Reshaping a nanobody against a copper-binding helix bundle

The surface this nanobody covers is a stretch of helices, rich in charged side chains, together with the loop region that trails from them. It belongs to a four-helix bundle copper-binding protein from an unclassified Bdellovibrio, and the sequence may be just one domain of that protein.

Target: MIPNPSQDSDTAKAIKACFSCSRTCLETLQYCLHQKVSKFTGKQLAILQFCADSCQTSAGMMMADISIHHQSCELTFELCTRCAEECERYQDDTVMSRCADECRRCADICRAMAGMTVQISGNGGREATKPARP

Starting nanobody: EVQLLESGGGLVQPGGSLRLSCAASGRTIRDYAIAWFRQAPGKERELVSEIFYSGYTIYADSVKGRFTISRDNSKNTLYLQMNSLKPEDTAVYYCNAERYGYGLYTDYWGQGTLVTVSS

Computed backbone of the complex, before any changes:
């Protein structure tokens, strides 16, 4: 990896986490495809693939310091969250549990990198904007 | 529903230390991303530090190396250890708990605790 002068410790951690998550999602996809009695839906398999693709895209954008990486991280956050949710349906399966944990970690890091603003909603849902992540 | 109560604020001299606590009740904080925010007089509320669901942490540049966020799931409590305090750290500090996923988004705020760093 060629260092980017504007890249910092948090960005480096995010790049590493995205590549690790992508690898884990692809390994988990292969695990699911090789089960003798499939319990996994096509949508669950697709989410694993899309999560992996999105992680690679976000890591690549961060490495290249392409300004739209905040937007790609927002999508990666959503895909990793959904992927974790699907894997969590299989709590007794250690492969699925490990993938869920990895996806939750990646989702958290991508949320931080995206600089998301949080709005308070509900009956007390007056506009109280949570500041963007540094 | 989660209720958050901050404590540990007070008056401290520059260079001093304080430890803030955020006690949660109603639900376990292990399922939440928990953050400290602060608001100085005349300024906007800003993120100080956050510990996410997975244990990943971030810090504002202004506090890196001086503040440490942590949580104790057994006591359902979030902490902020503040060292080498400066007058610029004077603010009301707020605890925030956020949960997302499964088609839901919720977040909760505490009432705040005042930290004054007096020269």
């Amino acid at each position: 990896m060629i260092p980017n002068p504007s890249q910092d410790s948090d960005t480096a951690k995010a790049i590493k986490a995205c590549f690790s998550c992508s690898r884990t999602c692809l390994e988990t996809l292969q695990y699911c495809l090789h089960q003798k009695v499939s319990k996994f839906t096509g949508k669950q398999l697709a989410i694993l693939q899309f999560c992996a693709d999105s992680c690679q895209t976000s890591a690549g954008m961060m490495m290249a310091d392409i300004s739209i990486h905040h937007q790609s991280c927002e999508l990666t956050f959503e895909l990793c969250t959904r992927c974790a949710e699907e894997c969590e349906r299989y709590q007794d399966d250690t492969v699925m549990s490990r993938c869920a944990d990895e996806c939750r970690r990646c989702a958290d890091i991508c949320r931080a990198m995206a600089g998301m603003t949080v709005q308070i909603s509900g009956n007390g849902g007056r506009e109280a904007t949570k500041p963007a992540r540094p | 529903e989660v209720q958050l109560l901050e404590s540990g604020g007070g008056l401290v001299q520059p260079g001093g230390s304080l430890r803030l606590s955020c006690a949660a009740s109603g639900r376990t904080i292990r399922d939440y991303a928990i953050a400290w925010f602060r608001q100085a007089p005349g300024k906007e509320r800003e993120l100080v530090s956050e510990i996410f669901y997975s244990g990943y942490t971030i810090y504002a540049d202004s506090v890196k190396g001086r503040f440490t966020i942590s949580r104790d799931n057994s006591k359902n409590t979030l902490y902020l250890q503040m060292n080498s305090l400066k007058p610029e750290d004077t603010a009301v500090y707020y605890c925030n708990a956020e949960r997302y996923g499964y088609g839901l988004y919720t977040d909760y705020w505490g009432q705040g605790t005042l930290v004054t760093v007096s020269s």

Nothing here is measured: the structures are computed, and every verdict on binding is inferred from them. Each candidate adds swaps to the best design so far and is compared with it. Residues are numbered sequentially along each chain, without an antibody numbering scheme, and CDR1 to CDR3 are the nanobody's binding loops.

1. What does Y56H do in CDR2? Prediction: the swap is severely damaging. The binder's Tyr56 rests against the target's Ile109, and with histidine the complex cannot be placed reliably. The smaller, more polar ring may be a poor cover for that hydrophobic side chain.

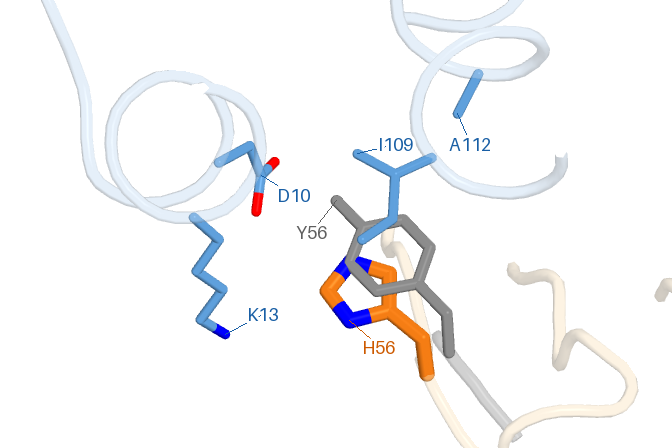
Y56H, laid onto the earlier pose near target Asp10, Lys13, Ile109 and Ala112, with the old side chain gray, the new one orange and the target's residues blue. Throughout, dashed lines are the polar contacts of just the one model drawn; the text goes by what most predictions agree on, which may be fewer bonds.

2. How does E98S fare in CDR3? Prediction: it is also heavily damaging. The binder's Glu98 forms salt bridges with the target's Arg111, Lys130 and Arg133, while the serine version has no dependable pose. Serine plausibly gives up the charge pairing while offering too little surface in exchange.

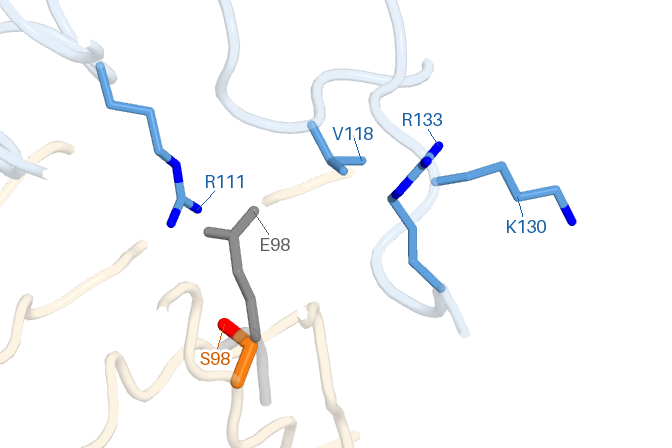
E98S beside target Arg111, Val118, Lys130 and Arg133.

3. What about F52M with Y59F, both in CDR2? Prediction: the pair is damaging. The binder's Phe52 lies against the target's Asp108, Arg111, Ala112 and Arg133, whereas Tyr59 only grazes target Pro134. The new binding mode is uncertain. Losing the flat ring at 52 is the likelier cause, but the swaps are not tested separately.

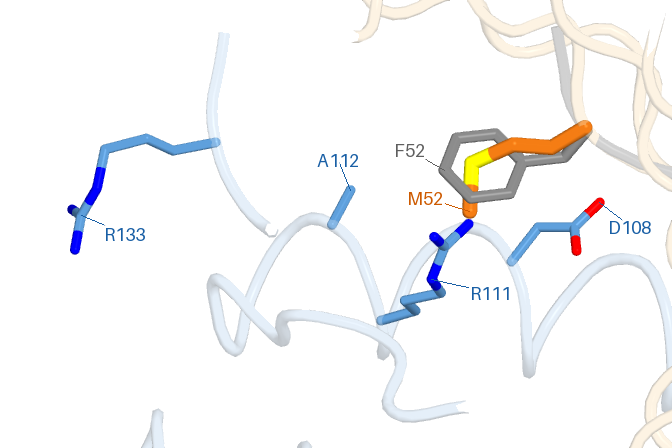
F52M among target Asp108, Arg111, Ala112 and Arg133.

4. What happens with Y53P in CDR2? Prediction: this swap is advantageous, and it is carried forward. The binder's Tyr53 leans on the target's Arg104 and makes a backbone hydrogen bond to Asp108, which proline merely brushes. The pose shifts, and binder Glu98 loses its bridge to target Arg133. These losses do not explain the gain, though proline may stiffen the loop in a useful shape.

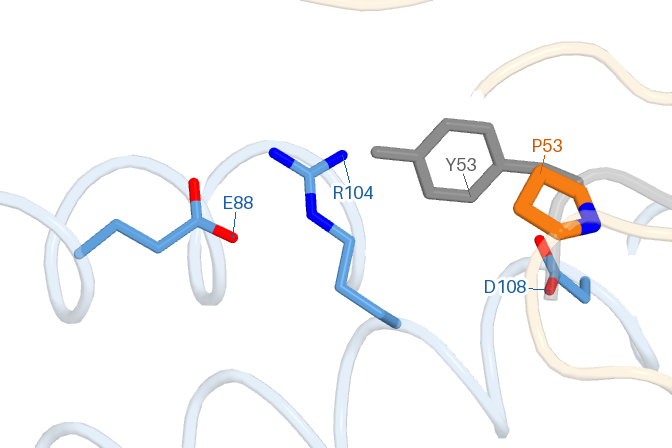
Y53P near target Glu88, Arg104 and Asp108.

5. How do S54N in CDR2 and E98L in CDR3 work together? Prediction: they are strongly damaging. The binder's Ser54 touches the target's Arg105 and hydrogen-bonds to Asp108 through both backbone and side chain, while Glu98 pairs with target Arg111. With both polar sites altered, no trustworthy pose emerges, and neither swap can be singled out.

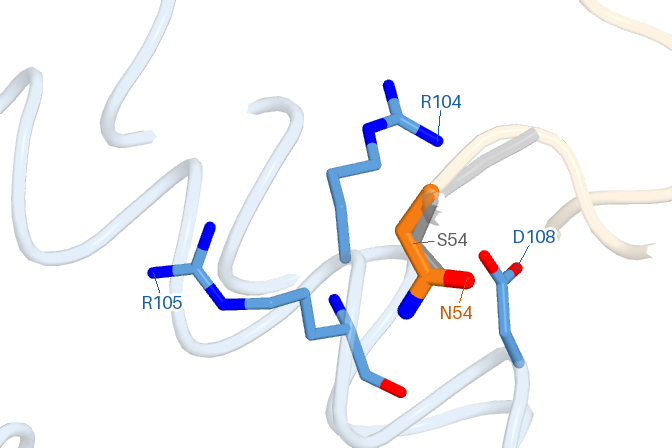
S54N, laid onto the earlier pose, with target Arg104, Arg105 and Asp108.

6. What comes of Y56W in CDR2 plus Y102F in CDR3? Prediction: the combination is very damaging. The binder's Tyr56 now sits against the target's Lys13, Ile109 and Ala112. Its Tyr102 holds target Glu85 by a backbone hydrogen bond and close contact, and also hydrogen-bonds to Glu88. The variant's placement is unclear; tryptophan may be too bulky, or the hydroxyl at 102 may be missed.

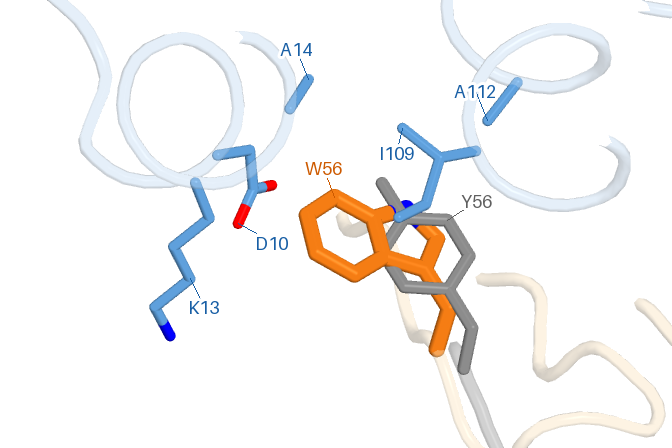
Y56W near target Asp10, Lys13, Ile109 and Ala112.

7. Where does I58M in CDR2 lead? Prediction: it is tolerated, with no real change, and is not kept. The binder's Ile58 contacts the target's Ala112 and Met116; in a shifted pose, methionine retains only Ala112. Either hydrophobic side chain seems adequate here.

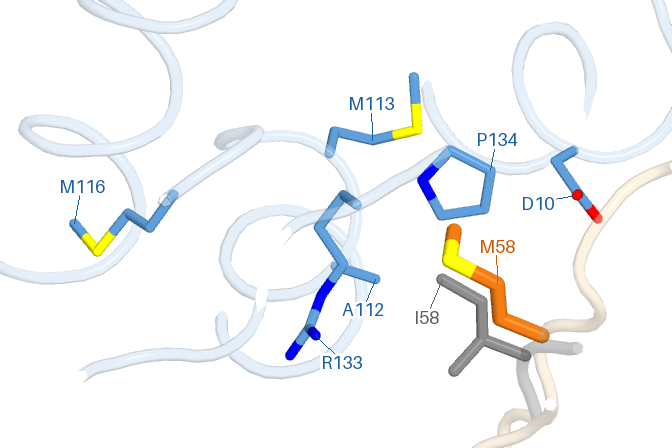
I58M with target Ala112, Met113 and Met116.

8. What is the effect of Y105W and T106S in CDR3? Prediction: the pair is tolerated but neutral, so the best design so far stands. Neither binder position touches the target consistently, before or after. The pose moves and binder Tyr100 slips off target Arg111, apparently at little cost.

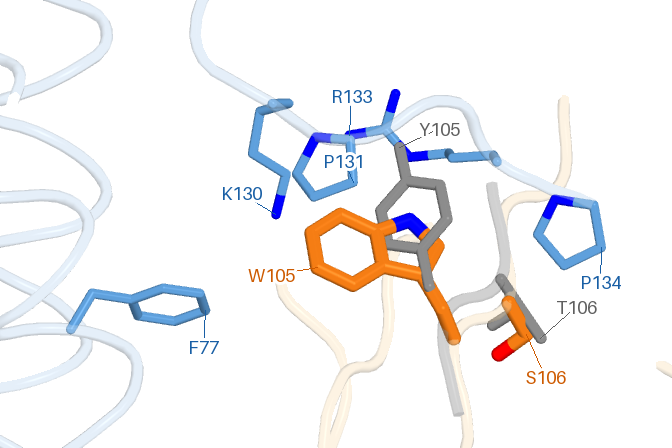
Y105W and T106S near target Phe77, Lys130, Pro131 and Arg133.

9. How does Y56L play out in CDR2? Prediction: it is badly damaging. The binder's Tyr56 spans the target's Lys13, Ile109 and Ala112, and leucine leaves the complex without a convincing arrangement. Being hydrophobic appears insufficient, which suggests that tyrosine's length, flat ring or hydroxyl matters.

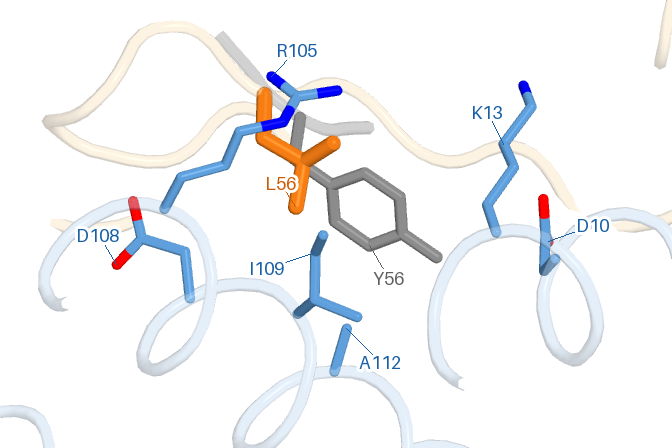
Y56L beside target Asp10, Lys13, Ile109 and Ala112.

10. What if L104R accompanies Y105W in CDR3? Prediction: together they are advantageous, and both join the best design so far. Binder position 104 makes no lasting contact as leucine or arginine. But where Tyr105 had no steady partner, Trp105 meets the target's Phe77, Arg111 and Arg126, and its broad ring suits aromatic and arginine neighbours. As the pose shifts, binder Tyr100 trades target Arg111 for contact and a hydrogen bond with Glu78. Binder Glu98 settles against target Lys130, and binder Tyr102 loses its bond to Glu88. The same tryptophan brings no gain in candidate 8, so its benefit seems to depend on the surrounding loop.

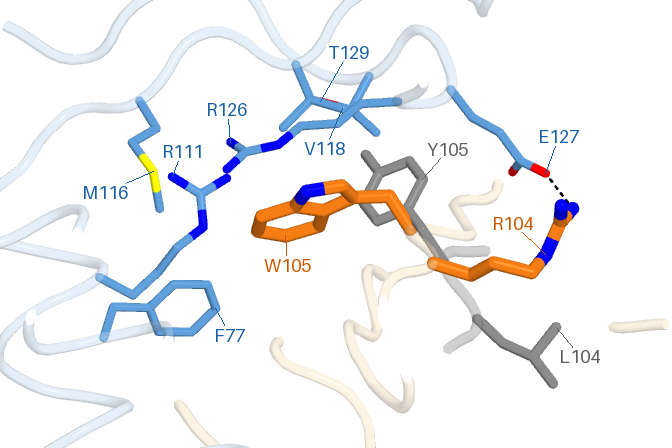
Y105W and L104R near target Phe77, Arg111 and Arg126, with the old binder laid onto the new pose.

11. How does A35G in CDR1 combine with F52P in CDR2? Prediction: the result is severely damaging. The binder's Ala35 hardly reaches the target's Lys130, but Phe52 covers target Asp108, Arg111 and Ala112. No reliable pose remains. Proline probably cannot fill the ring's space, although glycine could also loosen the fold.

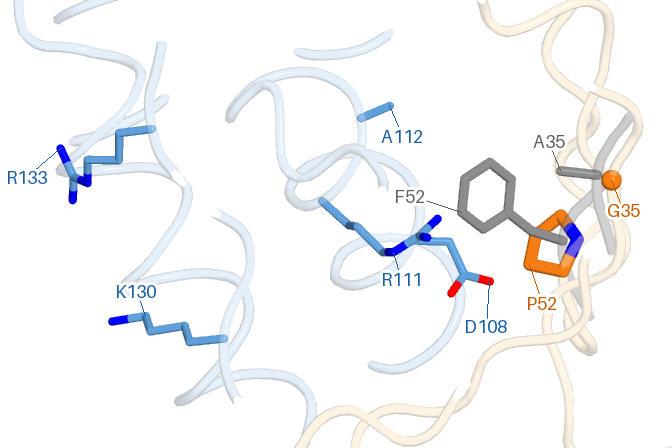
F52P and A35G with target Asp108, Arg111, Ala112 and Lys130.

12. What follows from Y56D in CDR2 and E98Q in CDR3? Prediction: these swaps are highly damaging. The binder gives up Tyr56, which lies on the target's Lys13, Ile109 and Ala112, and the charge that pairs Glu98 with target Arg111 and Lys130. Its position becomes doubtful. A short acid looks ill suited to the hydrophobic spot, but either swap could contribute.

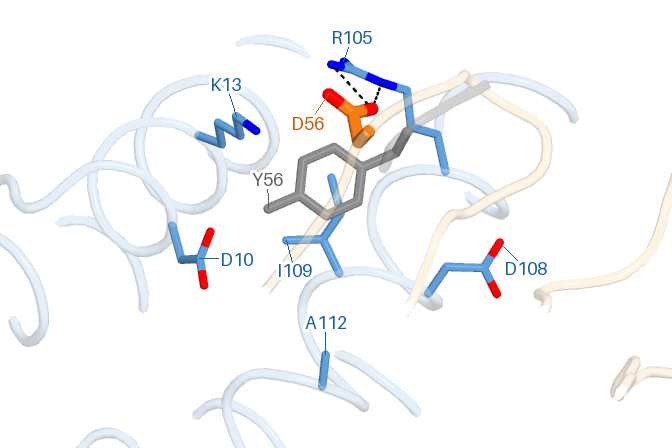
Y56D near target Asp10, Lys13, Ile109 and Ala112.

13. What do P53D and Y56L do to CDR2? Prediction: they prove very damaging, too. The binder's Pro53 only skims the target's Asp108, while Tyr56 again loses its ring over target Lys13, Ile109 and Ala112, and the pose is unresolved. Y56L alone is a large setback in candidate 9, so little can be concluded about aspartate at 53.

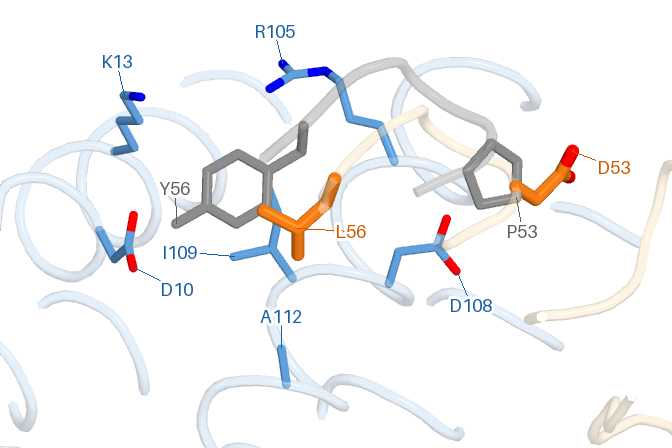
Y56L and P53D near target Lys13, Asp108, Ile109 and Ala112.

14. How about S54M in CDR2 with E98L in CDR3? Prediction: this pairing is advantageous, and both swaps are retained. Binder Met54 loses serine's side-chain hydrogen bond to the target's Asp108 but keeps the backbone one, and stretches along target Asp101, Arg104, Arg105 and Asp108. A long, flexible side chain can nestle against the carbon stems of such charged residues. Binder Leu98 exchanges the bridges to target Arg111 and Lys130 for hydrophobic contact with Val118.

In the shifted pose, binder Glu50 switches from target Lys130 to Arg111, perhaps standing in for Glu98. Binder Tyr56 leaves target Lys13 and hydrogen-bonds to Asp10, and binder Phe37 leaves Lys130. E98L also appears in candidate 5, with another partner and an earlier design, so context evidently matters.

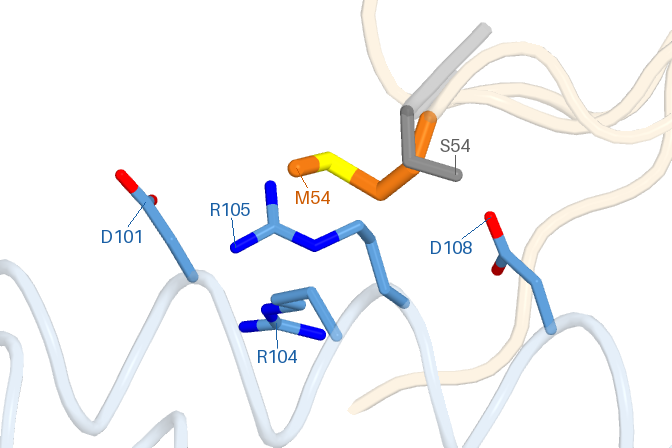
S54M alongside target Asp101, Arg104, Arg105 and Asp108.

15. What happens when E50L and I58P enter CDR2? Prediction: the two are strongly damaging. The binder's Glu50 forms a salt bridge with the target's Arg111, while Ile58 now just brushes target Ala112. The variant finds no credible placement. Leucine may leave the arginine without a charge partner, and proline may distort the backbone.

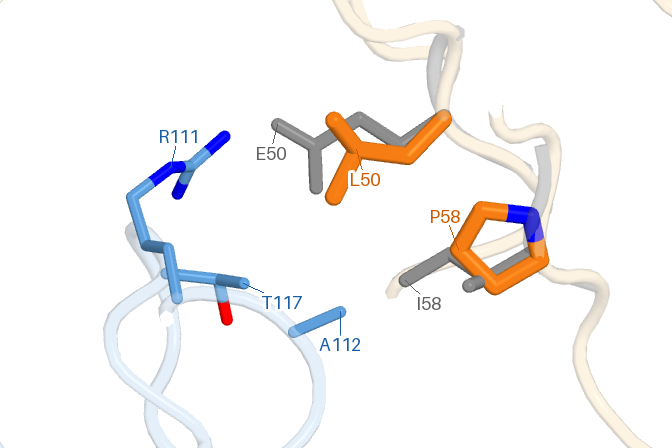
E50L and I58P, laid onto the earlier pose, near target Arg111, Ala112 and Thr117.

16. How do Y100R and Y102I fare in CDR3? Prediction: the double swap is heavily damaging. The binder's Tyr100 lies across the target's Phe77, Glu78 and Thr81 and hydrogen-bonds to Glu78, while Tyr102 rests on target Glu85 with a backbone bond. Without them, the docking is uncertain. Arginine might seem a match for these acids, but ring shape may count for more; the swaps' shares are unknown.

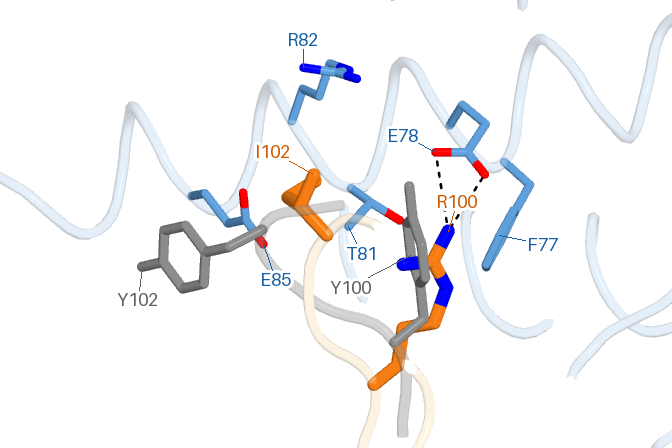
Y100R and Y102I with target Phe77, Glu78, Thr81 and Glu85.

17. What do D31P in CDR1 and D107N in CDR3 bring? Prediction: they are advantageous, and both carry forward. Binder position 31 has no regular contact either way. Binder Asp107 hydrogen-bonds to the target's Thr129, whereas Asn107 lies against Val118 and Ala128. A neutral amide may suit those nonpolar neighbours, and proline may steady CDR1, but neither effect is isolated.

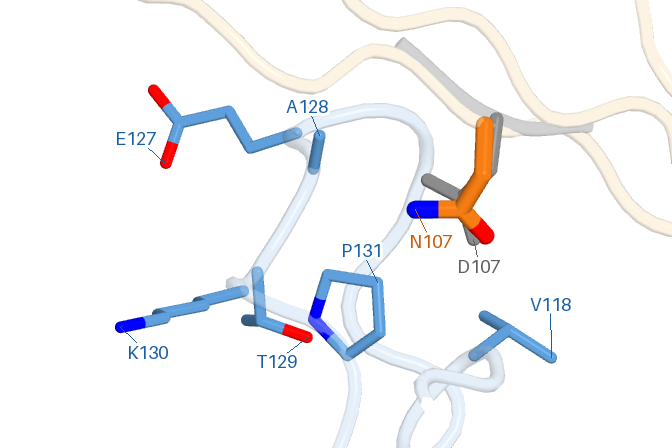
D107N near target Val118, Ala128 and Thr129.

18. What results from F52R in CDR2 with Y100A in CDR3? Prediction: the pair is severely damaging. The binder loses Phe52 from the target's Asp108, Arg111 and Ala112, and Tyr100 from target Phe77, Glu78 and Thr81. No well-defined pose survives. Arginine may be repelled by target Arg111, and alanine is probably too small to replace a ring.

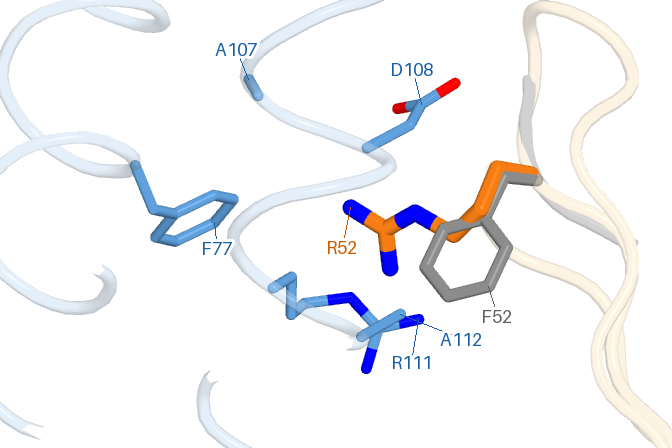
F52R, laid onto the earlier pose, beside target Asp108, Arg111 and Ala112.

The best design overall is candidate 17, carrying D31P, Y53P, S54M, E98L, L104R, Y105W and D107N. It is predicted to bind far better than the starting nanobody, with a confidently modelled interface.

Final nanobody: EVQLLESGGGLVQPGGSLRLSCAASGRTIRPYAIAWFRQAPGKERELVSEIFPMGYTIYADSVKGRFTISRDNSKNTLYLQMNSLKPEDTAVYYCNALRYGYGRWTNYWGQGTLVTVSS

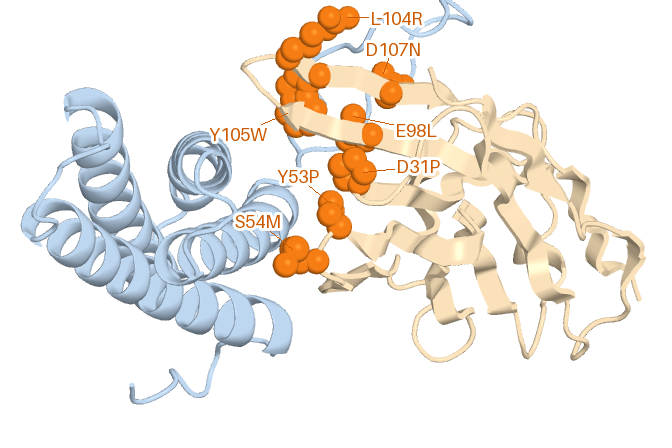
The final complex, with the target pale blue, the binder pale orange and the side chains that differ from the start as orange spheres.

So what does this target want? Along its helices, the predictions favor aromatic binder residues: Phe52 over Asp108, Arg111 and Ala112; Tyr56 on Ile109 and Ala112, bonded to Asp10; Tyr100 across Phe77, Glu78 and Thr81; and Tyr102 at Glu85. They also favor a long, nonpolar side chain at binder position 54, its backbone bonded to target Asp108, and an acid facing target Arg111, supplied by binder Glu50.

Toward the target's loop, the favored chemistry is mostly uncharged. Binder Trp105 reaches from target Phe77 and Arg111 to Met116 and the stretch from Ala128 to Pro131. Binder Asn96 and Asn107, with framework Phe37, Arg45 and Trp109, gather around target Val118 and Ile120. Proline is favored at binder position 53, despite making little contact.

The predictions argue most clearly against replacing the binder's Tyr56. They also discourage changing its Phe52, Tyr100, Tyr102 or Glu50, though that evidence comes from paired swaps. At binder position 98, avoid serine; leucine is favored only in the company of Met54 and Trp105, with Glu50 taking over the bridge to the target's Arg111.